The target was bacterial thioredoxin, a small protein that reduces disulfide bonds in other proteins.

Target sequence: MSDKAVELNDDNFEESIKSGKVVLVDFWAEWCGPCKMLTPIIDELAKDFEGKAIISKVNVDNSPNIAQKYSIRSIPSILFFKDGNVEEQMVGVVPKEEITKTINDLM

The site centred on the target strand from N85 to V91, which carries the acidic pair E87 and E88. Around it lay loop residues such as S71, R73 and S74, and helical residues including K69, Y70, E98 and L106.

The binder was an antibody Fv, numbered sequentially along each chain, and it started as: VH: QVQLQQSGPELVRPGASVKISCKASGYTFTAKEMNWVKQRPGQGLEWIGWIIPYNGDTKYNEKFKGKATLTVDKSSSTAFMQLSSLTSEDSAVYFCATPLTRSAFYWGQGTTVTVSS VL: DIVMTQAAFSNPVTLGTSASISCRSSKSLESSNVGNQLYWYLQRPGQSPQLLIYRASNRYSGVPDRFSGSGSGTDFALRISRVEAEDVGVYYCGQNDIDSVTFGTGTKLELK

Predicted structure:
Amino acid sequence: MSDKAVELNDDNFEESIKSGKVVLVDFWAEWCGPCKMLTPIIDELAKDFEGKAIISKVNVDNSPNIAQKYSIRSIPSILFFKDGNVEEQMVGVVPKEEITKTINDLM
Amino acid sequence: QVQLQQSGPELVRPGASVKISCKASGYTFTAKEMNWVKQRPGQGLEWIGWIIPYNGDTKYNEKFKGKATLTVDKSSSTAFMQLSSLTSEDSAVYFCATPLTRSAFYWGQGTTVTVSS
Amino acid sequence: DIVMTQAAFSNPVTLGTSASISCRSSKSLESSNVGNQLYWYLQRPGQSPQLLIYRASNRYSGVPDRFSGSGSGTDFALRISRVEAEDVGVYYCGQNDIDSVTFGTGTKLELK
């Protein structure tokens, strides 16, 4: 049982976003300083929403085709999926409370 | 509650520049791109471009490159659009708009710019 | 660029009857990223546009159920059943592509 975000890549991305749950995807990279500031917030959310929503991340260097498909132009970017649709997007470091509200509104 | 409060009407001469503002509240300003849209009298809506306040990145409709310059001030949660080399074709209402729920626009009240000799 | 085409005027309608407003895009709005990203907005005189329909067929929160959207690909429609006086205004379809945002020229709904 993990209290950290699920890593998504080419092998599991499409299945995850079509799971029927709300799926948060944090797009990040090792070279991205602000992404590291967001990480503890995302990890807290993974714990808070265990079994309720999928809290995940995509490394844009490891999965460039996924980042390209969703036109990720700056990182960190947070995409919110429901039933395969992008329902909302946020850029940069965002307060946990606003992310939590968005997940709850989409459930 | 989300608000986008735009600056007041502008009356300007041809060849001048104007800078209009859009002050945001009720959401995290840096997290959502700010769009600008032009509406000439009796005509439709025309997208100018967006700016991402987090990092200042911009995207312009090609038609408005060189005409419009988008900037932000993060400390005041305010977006700006400067229009340069004004002509009568620039007389319009200008809206700021940000994609909120379902990626659809929430709109400011509009700023009327009138270019006259 | 994607061109969005609307007729400038609807046929005038009697209160309580139906109206239908068409929107055609120059390219398919089917997108692997987000699907049919077609929006319908109403702009009443002197006001900013307000959202009615998102993703072609989904009514936005608080929008009366007499408004419905349909269509996919290049052909879209907004239907208004039981037209009321407050429905008078200009209706815009709009699309958000990743690289651009475009709007139709607007269709004015008129009462007889």

Every structure and binding effect described here was predicted by computation, not measured.

## Mutant 1: heavy S103R

The binder was first modified through heavy S103R, and its predicted affinity rose. The serine, in CDR-H3, had only grazed target E87 and E88, whereas the arginine rested against target V86. Heavy K32 also gained contact with target Q89, and light D99 a hydrogen bond to target S71. A long, positive side chain plausibly suited this acidic strand. The substitution was carried forward.

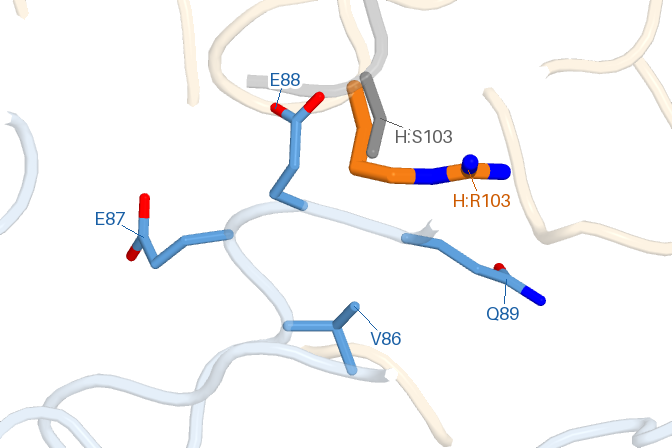
Heavy S103R beside target V86 to Q89, with the old side chain gray, the new one orange and target residues blue. Only one of the repeated predictions is pictured each time, with dashes for its possible hydrogen bonds; the discussion ignores those that don't recur across predictions.

## Mutant 2: heavy R103N, light N33D

When heavy R103N and light N33D were introduced into the best design so far, predicted binding declined. Heavy N103 traded packing against target V86 for a backbone hydrogen bond with E87. Light D33 stayed against target K69 but lost the asparagine's hydrogen bond to its backbone. Both substitutions made the binder more negative, perhaps unhelpfully near an acidic strand, and neither was kept.

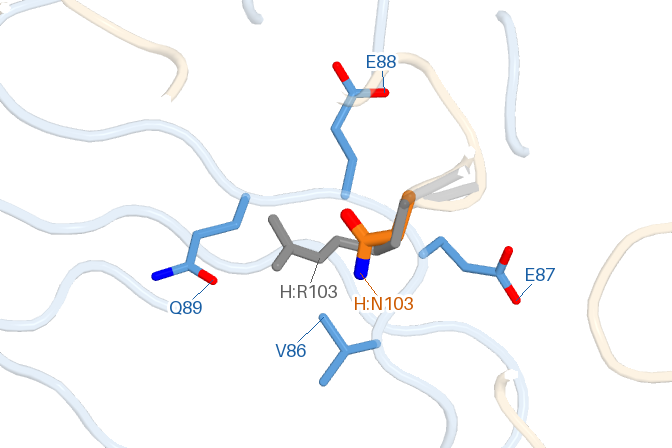
Heavy R103N beside target V86 to Q89.

## Mutant 3: heavy A31S

The predicted outcome for heavy A31S, compared with the best design so far, was a wash. Like alanine, serine in this CDR-H1 position lay against target M90 and formed a main-chain hydrogen bond with V91. Its hydroxyl added no evident interaction, and alanine stayed.

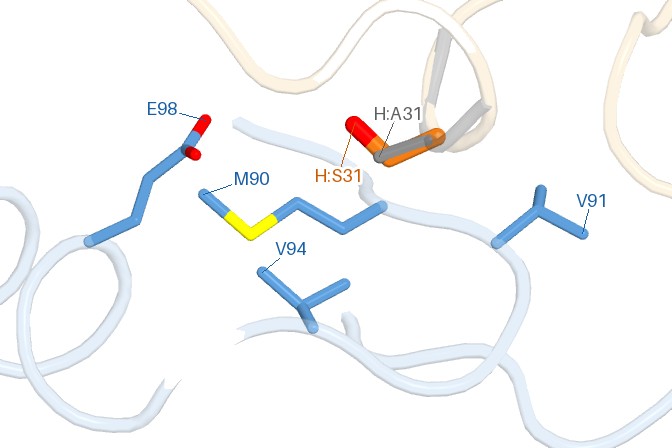
Heavy A31S with target M90, V91, V94 and E98.

## Mutant 4: heavy N55T/T101Y/R103H

The heavy N55T/T101Y/R103H mutant was predicted to bind far less strongly than the best design so far. Heavy T55 and Y101 only brushed the target. Heavy H103 contacted target V86 and E87, but neighbouring heavy R102 lost its backbone pairing with target E87 and bonded to E88 instead. Disturbed pairing or the loss of arginine's charge may have been responsible. All three substitutions were dropped.

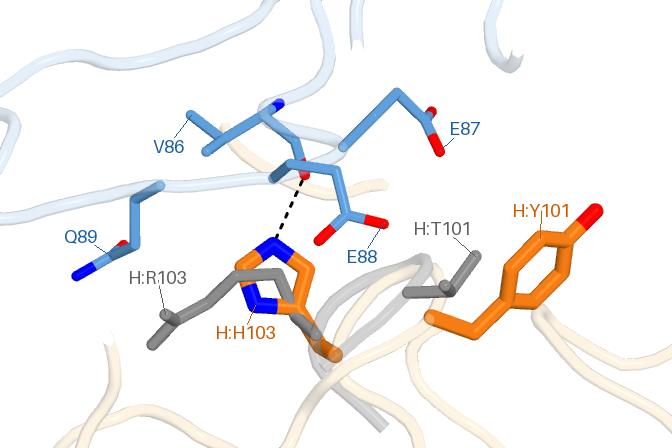
Heavy T101Y/R103H beside target V86 to Q89.

## Mutant 5: heavy A31S/L100G

Swapped into the best design so far, heavy A31S/L100G boosted predicted binding. Heavy S31 preserved the contacts with target M90 and V91 and had been neutral alone, which pointed to the glycine. Yet heavy position 100 hardly reached the target before or after, so its contacts did not explain the gain. Glycine may have let CDR-H3 settle more comfortably. Both substitutions were carried forward.

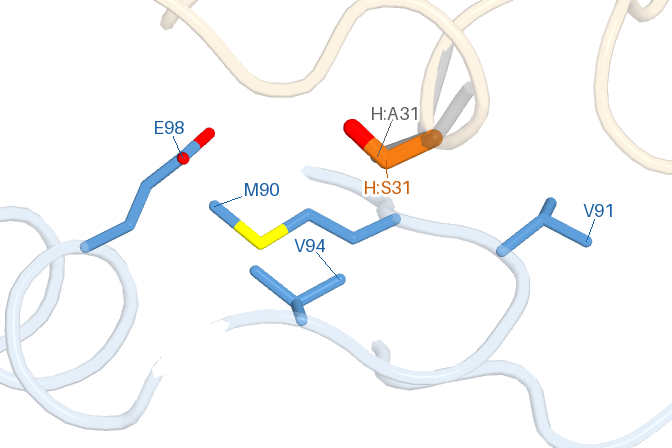
Heavy A31S with target M90, V91, V94 and E98.

## Mutant 6: heavy T101L/R102Y, light V34Y

With heavy T101L/R102Y and light V34Y, predicted affinity rose above that of the best design so far. Heavy L101 gave up threonine's hydrogen bonds to target E88 and lay against helical D105 and L106. Heavy Y102 lost arginine's salt bridge to target E87 but kept the backbone pairing, and packed against E87 and L106.

In CDR-L1, light V34 had made no lasting contact, whereas tyrosine reached target Y70 and V86 and hydrogen-bonded to Q89. Broader packing apparently outweighed the lost polar contacts, although no single substitution could be credited. All three were kept.

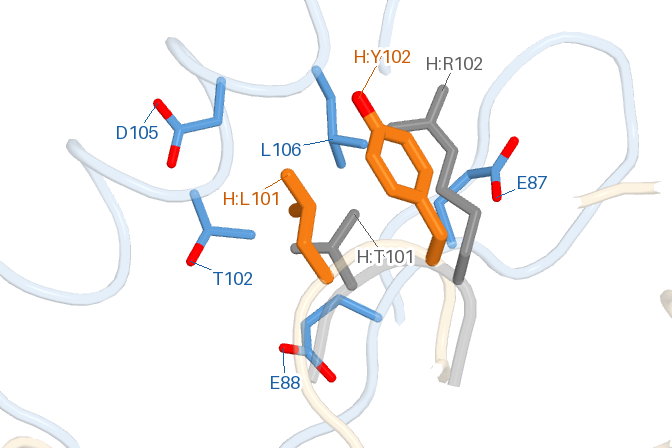
Heavy T101L/R102Y with target E87, E88, D105 and L106.

## Mutant 7: heavy N55D, light S31D/V101T

When heavy N55D and light S31D/V101T entered the best design so far, predicted binding held steady. Heavy D55 maintained asparagine's hydrogen bond to target S74, as its similar shape would allow. Neither light position engaged the target consistently, before or after. The set was not adopted.

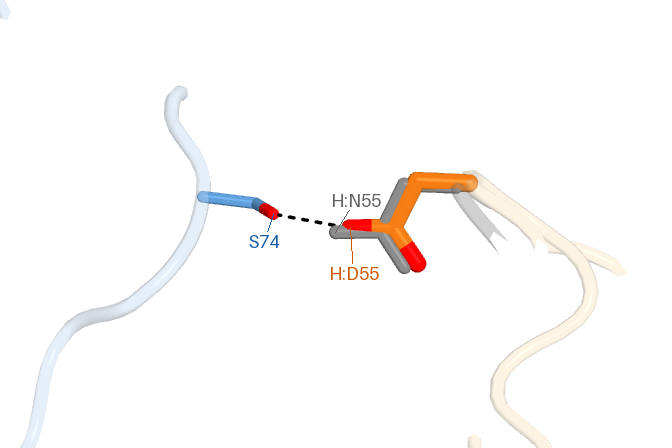
Heavy N55D beside target S74.

## Mutant 8: heavy T28V/Y102L

For heavy T28V/Y102L, the computed outcome was a large loss against the best design so far. Heavy T28 had hydrogen-bonded to target E98 through both backbone and side chain, while valine, lacking a hydroxyl, merely leaned on it. Heavy L102 kept the backbone pairing with target E87 but lost the ring's packing against E87 and L106. Either loss could have mattered, and the pair was rejected.

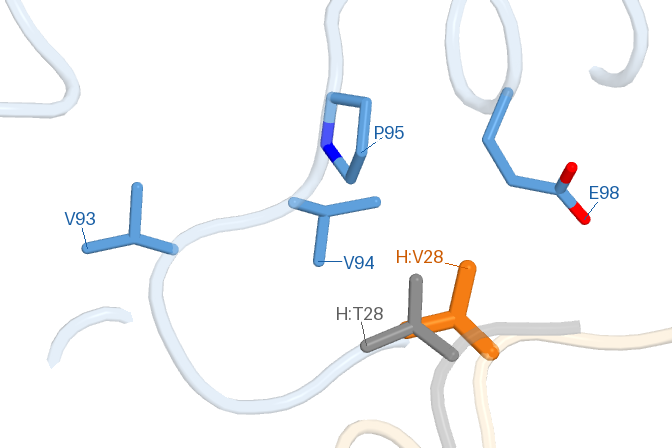
Heavy T28V with target V93, V94, P95 and E98.

## Mutant 9: heavy L101F, light R55Y

The mutant carrying heavy L101F and light R55Y was predicted to bind much more weakly than the best design so far, and was discarded. It could not be placed reliably on the target, leaving its contacts unknown. Tyrosine lacks the charge behind light R55's salt bridge to target E87, and phenylalanine might have crowded target D105 and L106.

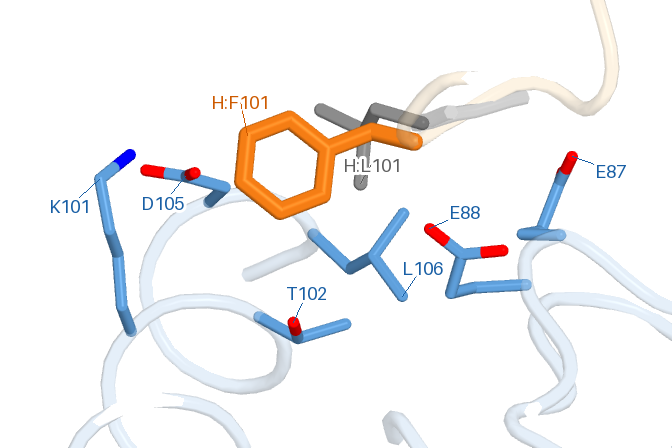
Heavy L101F, laid onto the earlier design's pose, with target E87, E88, D105 and L106.

## Mutant 10: heavy Y27I/R103N

Placed in the best design so far, heavy Y27I/R103N severely impaired predicted binding and was not kept. No dependable bound arrangement emerged. Heavy Y27 had only skimmed target E98, whereas heavy R103 by now lay against target E87 and E88. That made the arginine the likelier loss, though this mutant could not separate them.

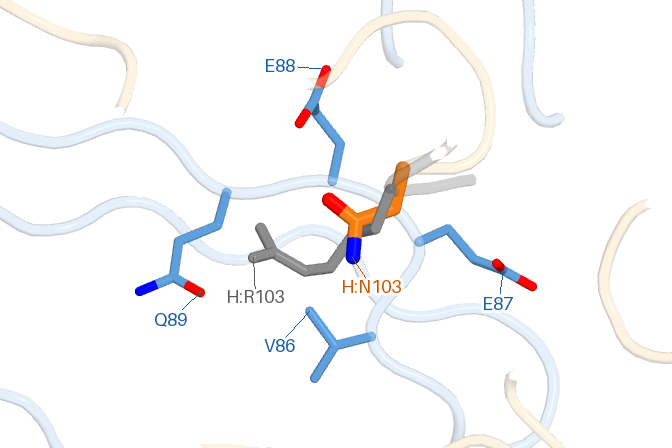
Heavy R103N, laid onto the earlier design's pose, beside target V86 to Q89.

## Mutant 11: heavy R103S

The best design so far was modified through heavy R103S alone, and its predicted affinity fell sharply. The bound position was again uncertain. Serine presumably lacked the reach and charge to replace arginine against target E87 and E88. This reversal agreed with mutant 1 in a substantially altered loop, and arginine stayed.

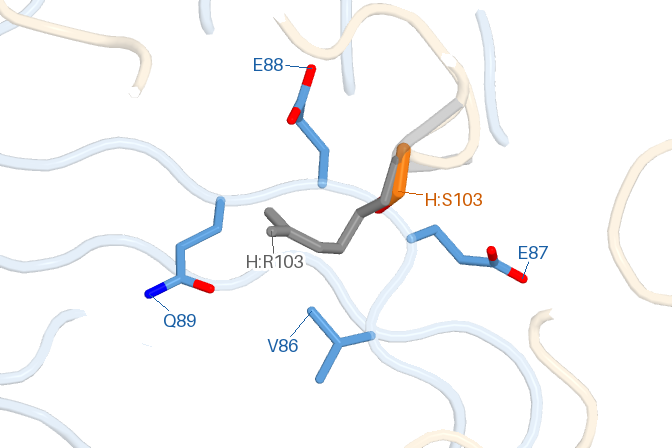
Heavy R103S, laid onto the earlier design's pose, beside target V86 to Q89.

## Mutant 12: heavy G26Q/Y27W

When heavy G26Q/Y27W was introduced into the best design so far, modelled binding declined steeply. Heavy Q26, like glycine, found no stable partner. Heavy W27 pressed against target E98, but heavy T28 lost its hydrogen bonds to that glutamate. The added bulk may have shifted CDR-H1, and both substitutions were dropped.

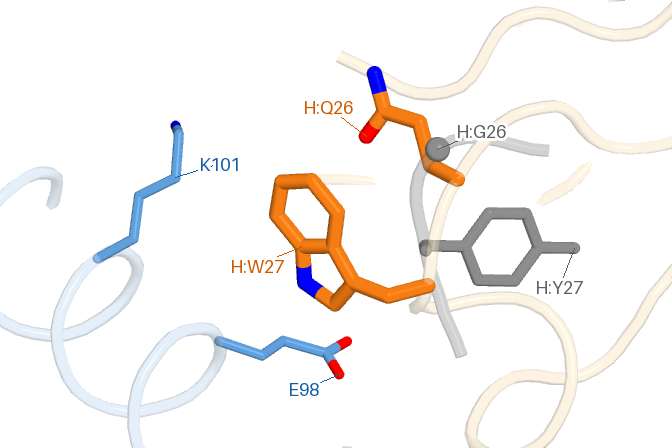
Heavy G26Q/Y27W with target E98 and K101.

## Mutant 13: heavy T30R/L101M/R103L

The predicted outcome for heavy T30R/L101M/R103L was a large loss relative to the best design so far, and the binder sat differently. Heavy R30 reached target W31, heavy position 101 moved from target D105 and L106 to V94, and heavy position 103 left the acidic pair for target V91. Removing heavy R103 may have released an anchor, but the rearrangement obscured individual effects. Nothing was retained.

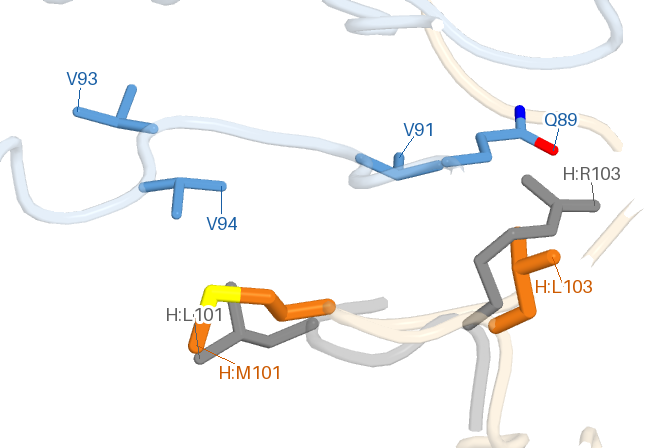
Heavy L101M/R103L with target Q89, V91, V93 and V94, the old binder laid onto the new pose.

## Mutant 14: heavy K32F/N55D

The heavy K32F/N55D mutant was computed to bind far less strongly than the best design so far, and was set aside. Heavy F32 exchanged lysine's salt bridge to target E88 for packing against M90. Heavy D55 made no hydrogen bond to target S74 here, and heavy Y54 lost its hold on target S74 and I75. Since mutant 7 had tolerated heavy N55D, losing the lysine was the likelier cause.

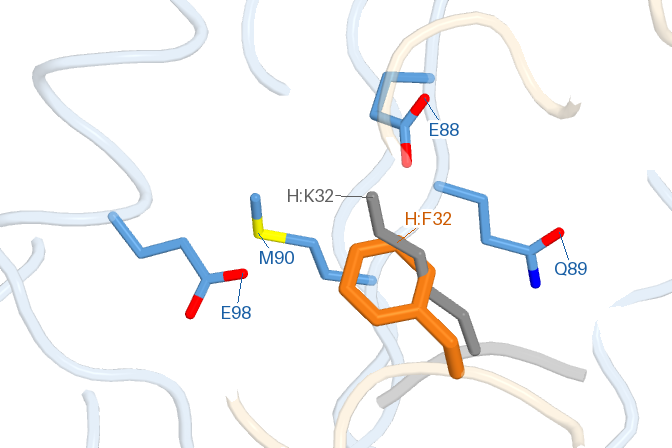
Heavy K32F with target E88, Q89, M90 and E98.

## Mutant 15: heavy Y27R/T30F, light I98S

Swapped into the best design so far, heavy Y27R/T30F with light I98S greatly weakened predicted binding. Heavy position 30 and light position 98 remained marginal contacts. Heavy R27 lay against target E98 without forming a salt bridge, and heavy T28 again lost its hydrogen bonds there. As in mutant 12, a new neighbour may have displaced the threonine. The set was rejected.

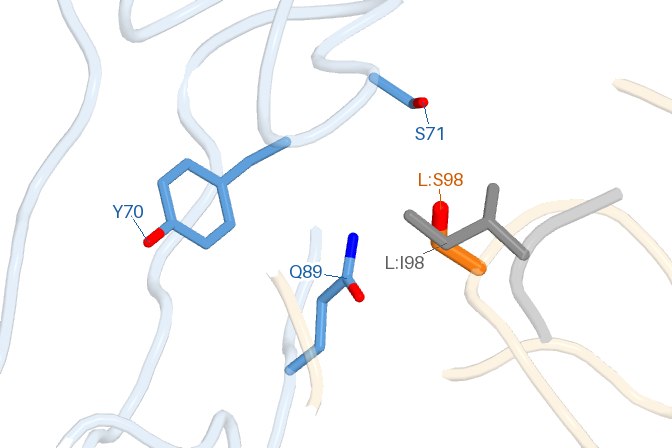
Light I98S with target Y70, S71 and Q89.

## The best design and what the target favored

Mutant 6 was the best overall, with predicted binding far better than that of the starting design and a confidently modelled interface. It carried heavy A31S/L100G/T101L/R102Y/S103R and light V34Y.

Final sequence: VH: QVQLQQSGPELVRPGASVKISCKASGYTFTSKEMNWVKQRPGQGLEWIGWIIPYNGDTKYNEKFKGKATLTVDKSSSTAFMQLSSLTSEDSAVYFCATPGLYRAFYWGQGTTVTVSS VL: DIVMTQAAFSNPVTLGTSASISCRSSKSLESSNYGNQLYWYLQRPGQSPQLLIYRASNRYSGVPDRFSGSGSGTDFALRISRVEAEDVGVYYCGQNDIDSVTFGTGTKLELK

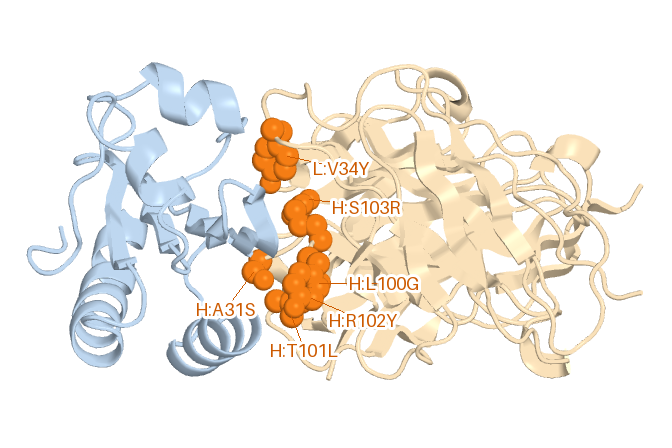
The final complex, with the target pale blue, the binder pale orange and side chains that differ from the start as orange spheres.

The predictions favored positive side chains around the target's acidic pair: heavy K32 at target E88, light R55 at target E87, and heavy R103, the best-supported choice, against both. Backbone hydrogen bonds from heavy S31 and Y102 held the same strand at target V91 and E87.

Around this core, they favored leucine at heavy 101 and tyrosines at heavy 102 and light 34, as a group, covering target L106, Y70 and V86. Glycine suited heavy 100, and either alanine or serine served at heavy 31. At the edges, heavy T28 offered a hydroxyl to target E98, while heavy Y54 and N55 hydrogen-bonded to the target loop at I75 and S74.

The predictions disfavored mutants that removed those positive charges or altered heavy positions 26 to 28, although most such substitutions were tested only in combination. New packing against target E98 never made up for losing the hydrogen bonds to it.